Biochemist: The target is the phage recombination protein Bet.

Target sequence: MTELQETTTTDLSIRQDQHGFNDMQVAALKQLGVQANNPADIQVFFHQAKATGLDPFKREIYMITRKGKPTIQTGIDGFYKIADRVSRATGGTWGISETLWCGPDGQWADVWLQSGPPSAAKVTVERNGAKFTTVAVFSEYQAEGPLWQKMPARMIAKCAEALAIRKAFPDSLSGLYTSEEMEQADNPAPQHRPRRVAQPARGGGQLPPPEQSEAPSQGIDWEDALSTATSQPEVAHLVSLMKQEGVPSDDPAMRVARDVWRNLPAQAPEDTGEIVEQEG

Starting minibinder: MRFILRSEDGERVFDDLEDFEFHINVNYGPDSPLRQQVIWRVSEAIRKVYEEESDSYRNGTIRTDSGEVLVKAGIEKRGDELTVDLELFMR

Modelled complex:
Amino acid sequence: MTELQETTTTDLSIRQDQHGFNDMQVAALKQLGVQANNPADIQVFFHQAKATGLDPFKREIYMITRKGKPTIQTGIDGFYKIADRVSRATGGTWGISETLWCGPDGQWADVWLQSGPPSAAKVTVERNGAKFTTVAVFSEYQAEGPLWQKMPARMIAKCAEALAIRKAFPDSLSGLYTSEEMEQADNPAPQHRPRRVAQPARGGGQLPPPEQSEAPSQGIDWEDALSTATSQPEVAHLVSLMKQEGVPSDDPAMRVARDVWRNLPAQAPEDTGEIVEQEG
Amino acid sequence: MRFILRSEDGERVFDDLEDFEFHINVNYGPDSPLRQQVIWRVSEAIRKVYEEESDSYRNGTIRTDSGEVLVKAGIEKRGDELTVDLELFMR
Repeated sequence: MTELQETTTTDLSIRQDQHGFNDMQVAALKQLGVQANNPADIQVFFHQAKATGLDPFKREIYMITRKGKPTIQTGIDGFYKIADRVSRATGGTWGISETLWCGPDGQWADVWLQSGPPSAAKVTVERNGAKFTTVAVFSEYQAEGPLWQKMPARMIAKCAEALAIRKAFPDSLSGLYTSEEMEQADNPAPQHRPRRVAQPARGGGQLPPPEQSEAPSQGIDWEDALSTATSQPEVAHLVSLMKQEGVPSDDPAMRVARDVWRNLPAQAPEDTGEIVEQEG
Repeated sequence: MRFILRSEDGERVFDDLEDFEFHINVNYGPDSPLRQQVIWRVSEAIRKVYEEESDSYRNGTIRTDSGEVLVKAGIEKRGDELTVDLELFMR
């Protein structure tokens, strides 16, 4: 058993000095169903997998594209792994200190024994003595999958856990979402527009809404994807994807891209801290 | 105003700042987060030169922390023209 694990680790493991997936790793990702044709998306995925220490070849972290926009996701267990690793590395502690559910009457209980789903879950995460409490409203997160039907109380609690753990670990979990939070974005009918629950004043927490750009398996409606862009860099990214998919330069979607670009804010992309500017 | 891009790909001319910036960001920017950030910084410098009331010129270099050159750009506004000389060293 040990030798088989060592062989697998040697073949696909990400080395510390690696700056991108090698050809064998890319081939393995394709076998696992990763659908990112833009090199920038694959590179972002590489950096997230390396930074989090989650293994994409064991499906601990994965990339799902919705409306041309890739979302990097993990299960709630990936959040637990990251929180534990960060806490150990910094000499700190963390834990989930409380999980509560309520029905329509708003009375919180530490166990849900009633028939039917709860109306909400409330989770408190503690990190180094500080408390981070979040509420997930069931109607805003529910999805059609079998786990949501069989165990709605646990599923909504996982959504609340993800919110709370992300608040407690903003540097480590920024831009990473759980599958449990994002499943409603795949619902076939328009869902209620989720509202962020008011939270203690912390500043961070402007996380993307559940609705994401969607890339169906049979084709991408590029004009729809472009209409959901919120910044000029996002438009440039979508145009790059369009070119990779063979969309010609005279396609009507290219005109839509230019028009959307003109109407979006010039929001700077994330600063990686890797560059220095010098005049002269 | 005319906008002129000079690069190893040749020279392109634009009549509109937004089309000029769109072209630069779409054709040079999207391959990686680093490349996107670098080209965005070039776009910011272009806009700063454009916003000057008089003729102006800037040039600059963007490097990694370790000193590896990523981009050299010269940006000149002269009369009714804005010219960008762009050299890319990123792969």

Structural biologist: All the structures and binding effects here are predicted rather than measured.

Biochemist: What does mutating the binder's aspartate 65 to leucine do?

Structural biologist: Asp65, in a loop, lies against target Glu274, and their backbones hydrogen-bond. The variant ranks about level with the start, which remains the running best. Leucine keeps both contacts, probably because backbone pairing asks little of the side chain.

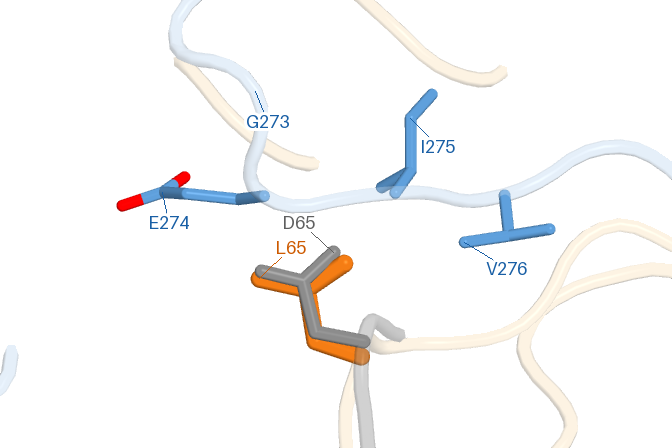
Aspartate 65 to leucine near target Glu274 and Ile275, with the old side chain gray, the new one orange and target residues blue. Throughout, dashed lines are the polar contacts of just the one model drawn; some don't hold up in repeat predictions, and the text doesn't count them.

Biochemist: And tryptophan 40 to methionine?

Structural biologist: Trp40, on the binder's second helix, spans target Gln232, Pro233 and Ala266 through Pro269. Predicted binding is weaker. No reliable pose emerges, so I can only infer that a flexible chain replaces the broad ring poorly.

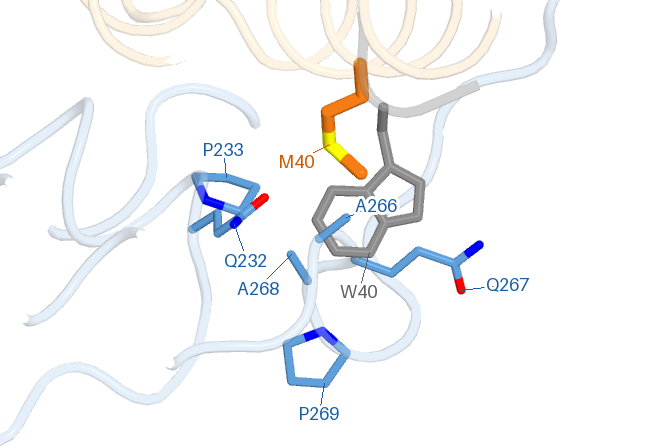
Tryptophan 40 to methionine, with target Gln232, Pro233 and Ala266 through Pro269.

Biochemist: What about glutamine 37 to tryptophan, on the same helix?

Structural biologist: Gln37 hydrogen-bonds to target Asp271 and Thr272 and touches Ile275. This variant ranks lower and cannot be placed with confidence. A bulky ring presumably cannot reproduce the amide's hydrogen bonds.

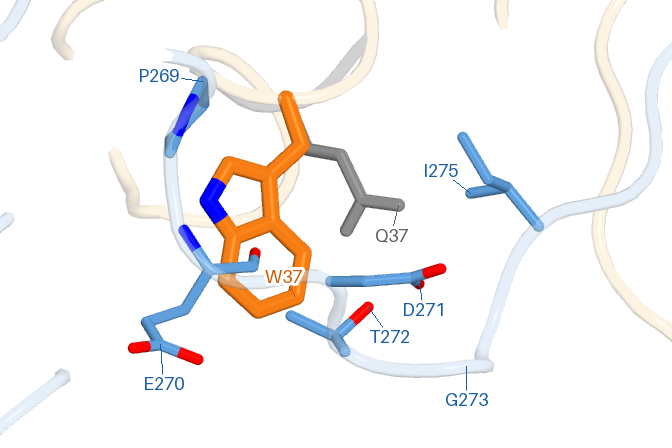
Glutamine 37 to tryptophan, overlaid on the earlier pose, near target Asp271, Thr272 and Ile275.

Biochemist: Proline 30 to valine?

Structural biologist: This loop proline rests on target Ser240. The ranking is essentially unchanged. Valine reaches target Ala236 as well as Ser240, apparently too small a gain to matter.

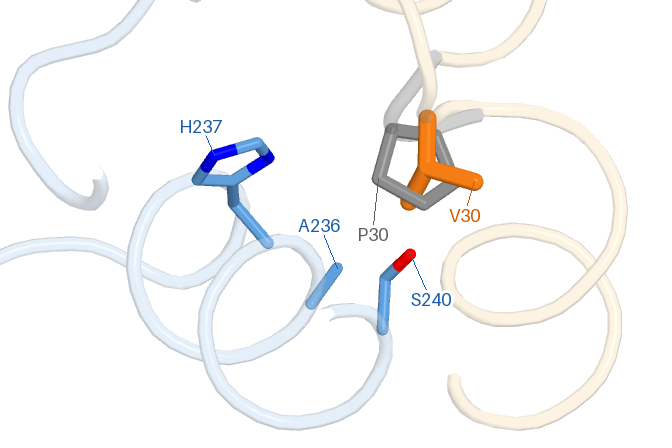
Proline 30 to valine beside target Ala236, His237 and Ser240.

Biochemist: How about valine 26 to alanine with aspartate 65 to glutamate?

Structural biologist: Val26, on the first helix, meets target Ala236 and Val239, while Asp65 pairs with target Glu274. Predicted binding stays about the same. Alanine retains only Val239, and glutamate just grazes target Glu274 and Val276. The contacts don't explain why those losses are tolerated.

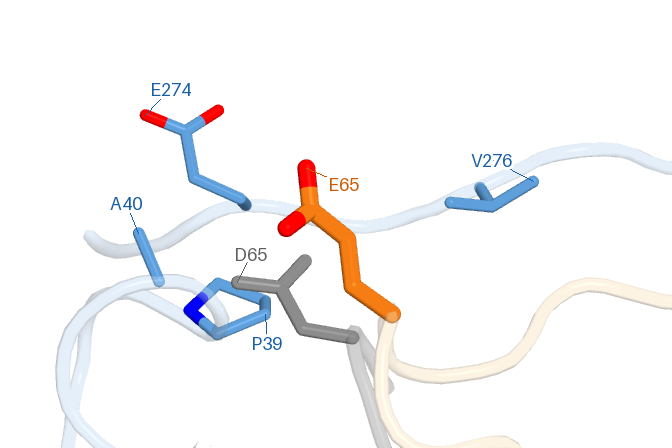
Aspartate 65 to glutamate near target Glu274 and Val276, with the old binder overlaid on the new pose.

Biochemist: And aspartate 31 to leucine with aspartate 65 to leucine?

Structural biologist: Asp31 is a loop residue with no steady partner, and Asp65 has its backbone bond to target Glu274. The pair ranks higher and becomes the running best. Leu65 keeps that bond, Leu31 finds no lasting contact, and binder Gln37 gains packing against target Thr272. Since Leu65 alone is neutral, Leu31 or the combination seems responsible. Shedding negative charge near the target's acidic tail may help.

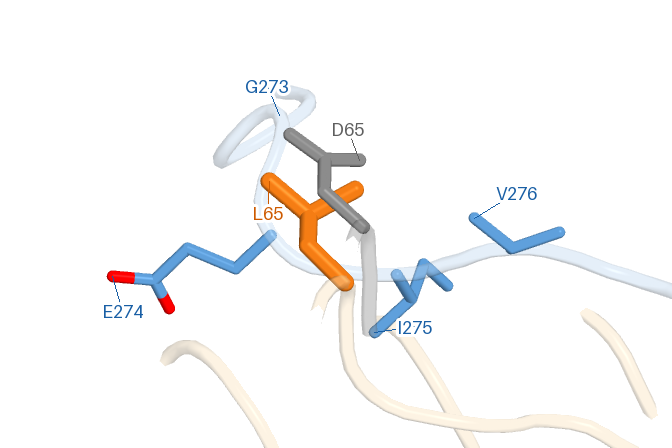
Aspartate 65 to leucine alongside target Gly273 through Val276.

Biochemist: From there, glutamine 36 to valine and arginine 41 to histidine?

Structural biologist: Both are on the second helix. Gln36 hydrogen-bonds to the backbone of target Pro233 and touches Pro269; Arg41 forms a salt bridge with target Glu277 and leans on Ile275. The variant ranks lower. Valine only packs against the two prolines, histidine trades the salt bridge for a hydrogen bond, and binder Trp40 loses target Gln232 and Pro233. Either mutation could be to blame.

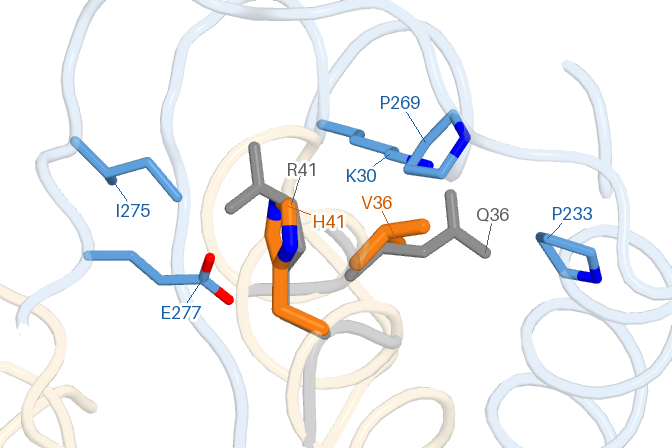
Glutamine 36 to valine and arginine 41 to histidine near target Pro233, Pro269 and Glu277, with the old binder overlaid on the new pose.

Biochemist: What about tryptophan 40 to phenylalanine with arginine 58 to lysine?

Structural biologist: Trp40 covers the patch around target Pro233 and Pro269, and Arg58, on the third strand, forms a salt bridge with target Glu279. The ranking hardly moves, so neither is kept. Phenylalanine holds only target Ala268 and Pro269, lysine loses the bridge, and binder Gln36 and Gln37 lose some hydrogen bonding. New packing, including binder Glu21 against target Trp261, may compensate.

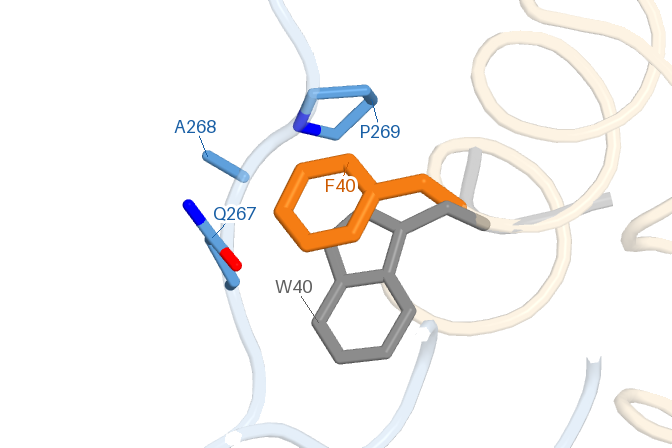
Tryptophan 40 to phenylalanine near target Gln267 through Pro269, with the old binder overlaid on the new pose.

Biochemist: Valine 26 to tryptophan and arginine 47 to serine?

Structural biologist: Val26 sits against target Ala236 and Val239, whereas Arg47, on the second helix, has no regular contact. Predicted binding is far weaker, with no trustworthy pose. I suspect tryptophan is too large to fit against that target helix, though the serine may contribute.

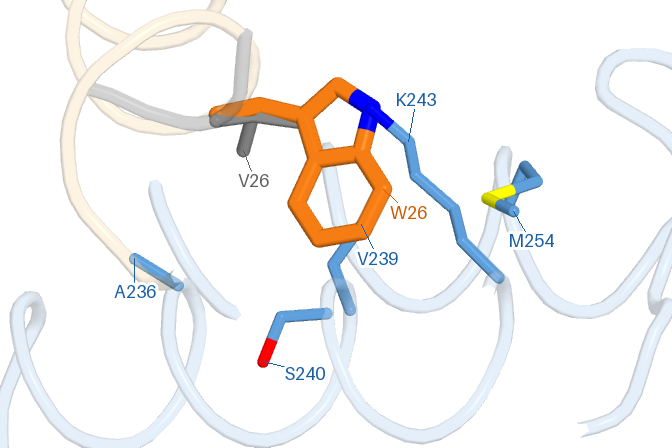
Valine 26 to tryptophan, overlaid on the earlier pose, near target Ala236, Val239 and Lys243.

Biochemist: How do aspartate 19 to asparagine and isoleucine 62 to valine fare?

Structural biologist: Asp19, on the first helix, forms salt bridges with target Arg258 and Arg262; Ile62, on the third strand, touches target Ile275. Together the mutations rank lower. Asparagine manages only a hydrogen bond to Arg262, while valine still meets Ile275. Binder Glu44 also comes near the like-charged target Glu277, and binder Gln37 loses its bond to target Asp271. The missing salt bridges are one plausible cause.

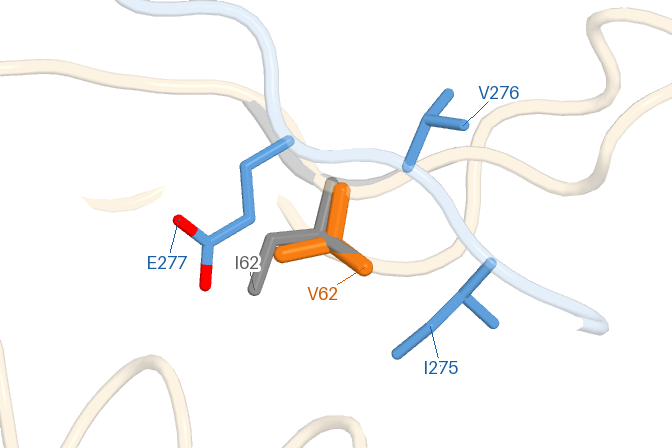
Isoleucine 62 to valine beside target Ile275, Val276 and Glu277.

Biochemist: And phenylalanine 22 to leucine with leucine 34 to arginine?

Structural biologist: Phe22, on the first helix, nestles among target Ala257, Arg258 and Trp261; Leu34, on the second, touches target Ile275. Weaker binding is predicted. Arg34 still reaches Ile275, but Leu22 keeps only Trp261, and binder Gln36, Gln37 and Trp40 lose contacts. Leucine may underfill the ring's space, although its effect isn't isolated.

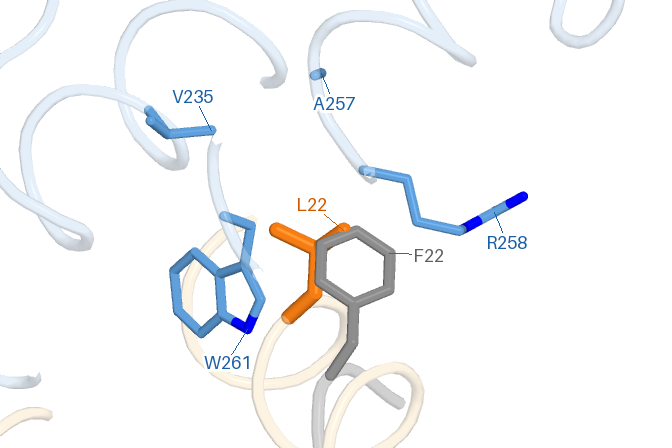
Phenylalanine 22 to leucine, with target Ala257, Arg258 and Trp261.

Biochemist: What does aspartate 19 to alanine do alone?

Structural biologist: Asp19 pairs with target Arg258 and Arg262, and the variant ranks lower. Alanine makes no steady contact, and binder Asp16 also loses its salt bridge to Arg262. Taken with the asparagine variant, this suggests that negative charge matters here.

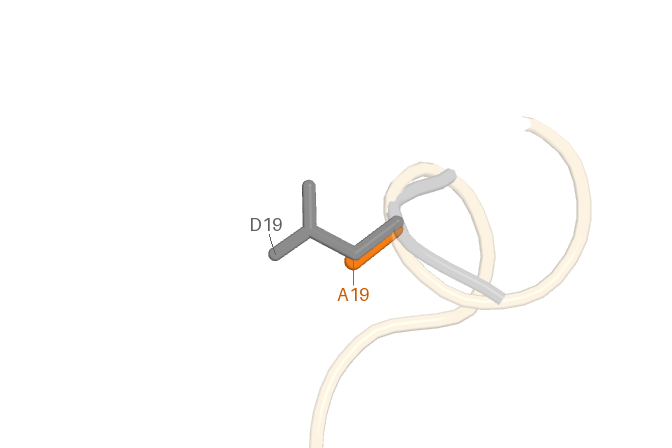
Aspartate 19 to alanine, with the old binder overlaid on the new pose and no target residue close enough to draw.

Biochemist: How about proline 33 to leucine with glycine 60 to threonine?

Structural biologist: Pro33, on the second helix, only brushes target Thr272, and Gly60, on the third strand, scarcely meets target Gln278 through Gly280. The variant ranks lower. Leucine packs against Thr272 and threonine against target Glu277, but binder Gln37 loses its bond to target Asp271 and its contact with Ile275. The added bulk may displace it.

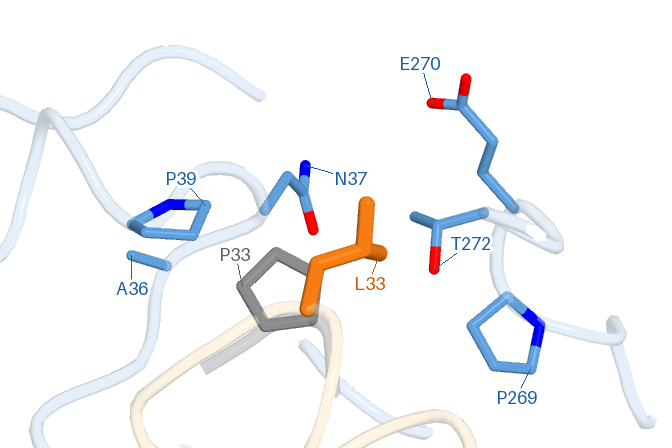
Proline 33 to leucine near target Glu270 and Thr272, with the old binder overlaid on the new pose.

Biochemist: Glutamate 18 to asparagine plus phenylalanine 22 to asparagine?

Structural biologist: Glu18, on the first helix, forms a salt bridge with target Arg262, and Phe22 lies against target Ala257, Arg258 and Trp261. This variant ranks far lower, and its pose is uncertain. Removing a charge and a large nonpolar surface together probably undermines that helix's hold, though the two effects can't be separated.

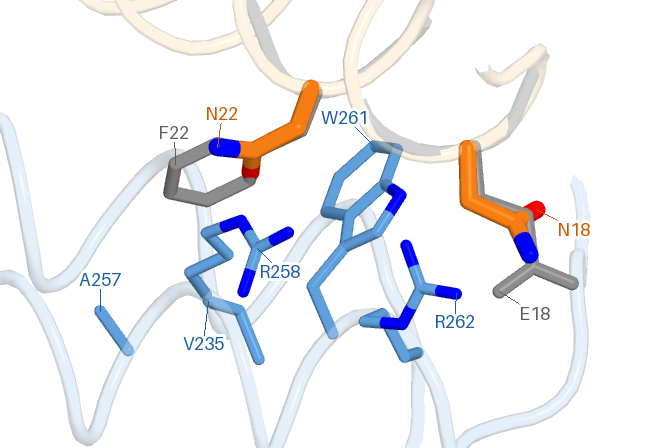
Glutamate 18 to asparagine and phenylalanine 22 to asparagine, overlaid on the earlier pose, near target Arg258, Trp261 and Arg262.

Biochemist: What about valine 26 to threonine?

Structural biologist: Val26 contacts target Ala236 and Val239. Predicted binding is stronger, making this the running best. Threonine keeps both contacts as the pose shifts, and its backbone hydrogen-bonds to target Lys243, while binder Pro30 stops packing against target Ser240. Threonine's valine-like shape probably preserves the fit.

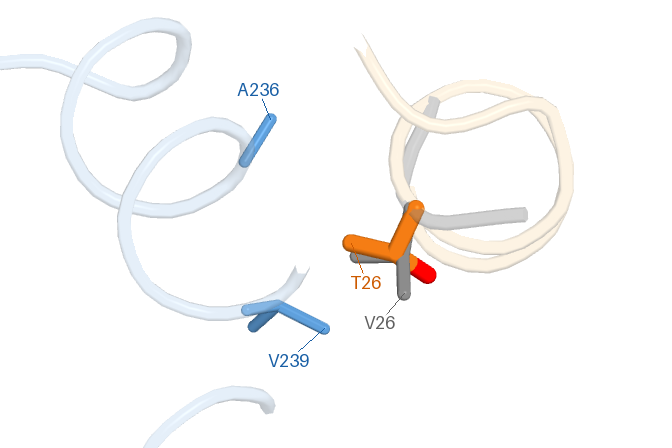
Valine 26 to threonine near target Ala236 and Val239, with the old binder overlaid on the new pose.

Biochemist: And proline 30 to glycine?

Structural biologist: Pro30 now touches target Ala236, and its backbone hydrogen-bonds to target Ser240. The variant ranks far higher and is kept. Glycine retains that bond, binder Gln36 leaves target Pro233 and Pro269 to hydrogen-bond with His237, and binder Ile62 gains target Glu277. A more flexible loop may let its neighbors settle.

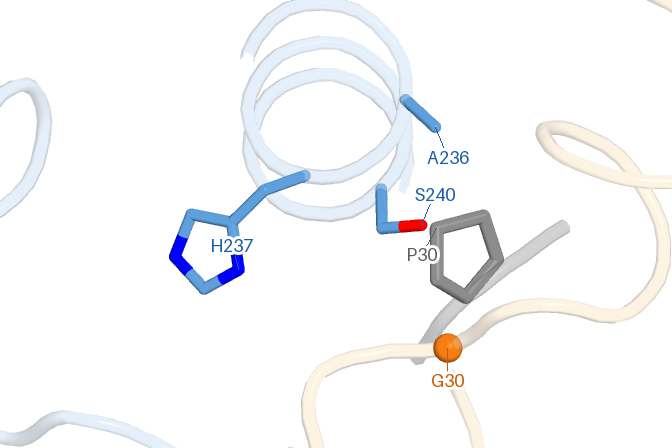
Proline 30 to glycine beside target Ala236, His237 and Ser240.

Biochemist: Which design is best overall?

Structural biologist: That one, carrying Thr26, Gly30, Leu31 and Leu65. It ranks far higher than the start, with a confidently predicted interface where Leu31 now meets target Ser240, Leu241 and Gln244.

Final sequence: MRFILRSEDGERVFDDLEDFEFHINTNYGGLSPLRQQVIWRVSEAIRKVYEEESDSYRNGTIRTLSGEVLVKAGIEKRGDELTVDLELFMR

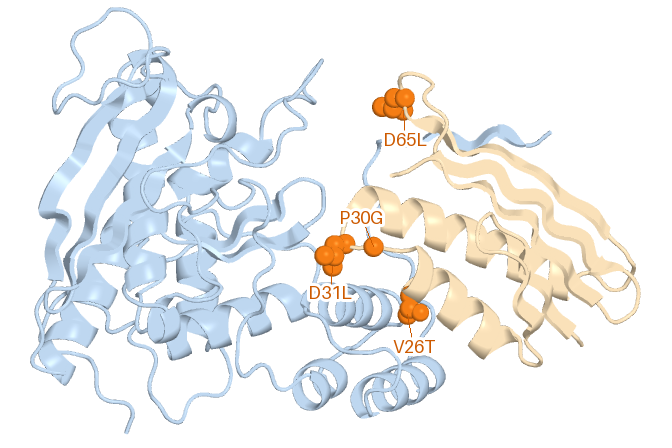
The final complex, target pale blue and binder pale orange, with side chains that differ from the start as orange spheres.

Biochemist: So what does this target want from a binder?

Structural biologist: On the first helix, the predictions favor an acid at 19 facing target Arg258 and Arg262, an aromatic ring at 22, and a compact residue at 26, preferably threonine. In the loop they favor glycine at 30 and probably leucine at 31. The second helix appears to need hydrogen-bonding glutamines at 36 and 37, an aromatic at 40 and arginine at 41, while binder residues 59, 61, 63 and 65 pair with the backbone of the target's tail. The predictions argue against neutralizing 19, methionine at 40 and bulk at 37, and, less certainly, against shrinking 22 or adding bulk at 26, 33 or 60.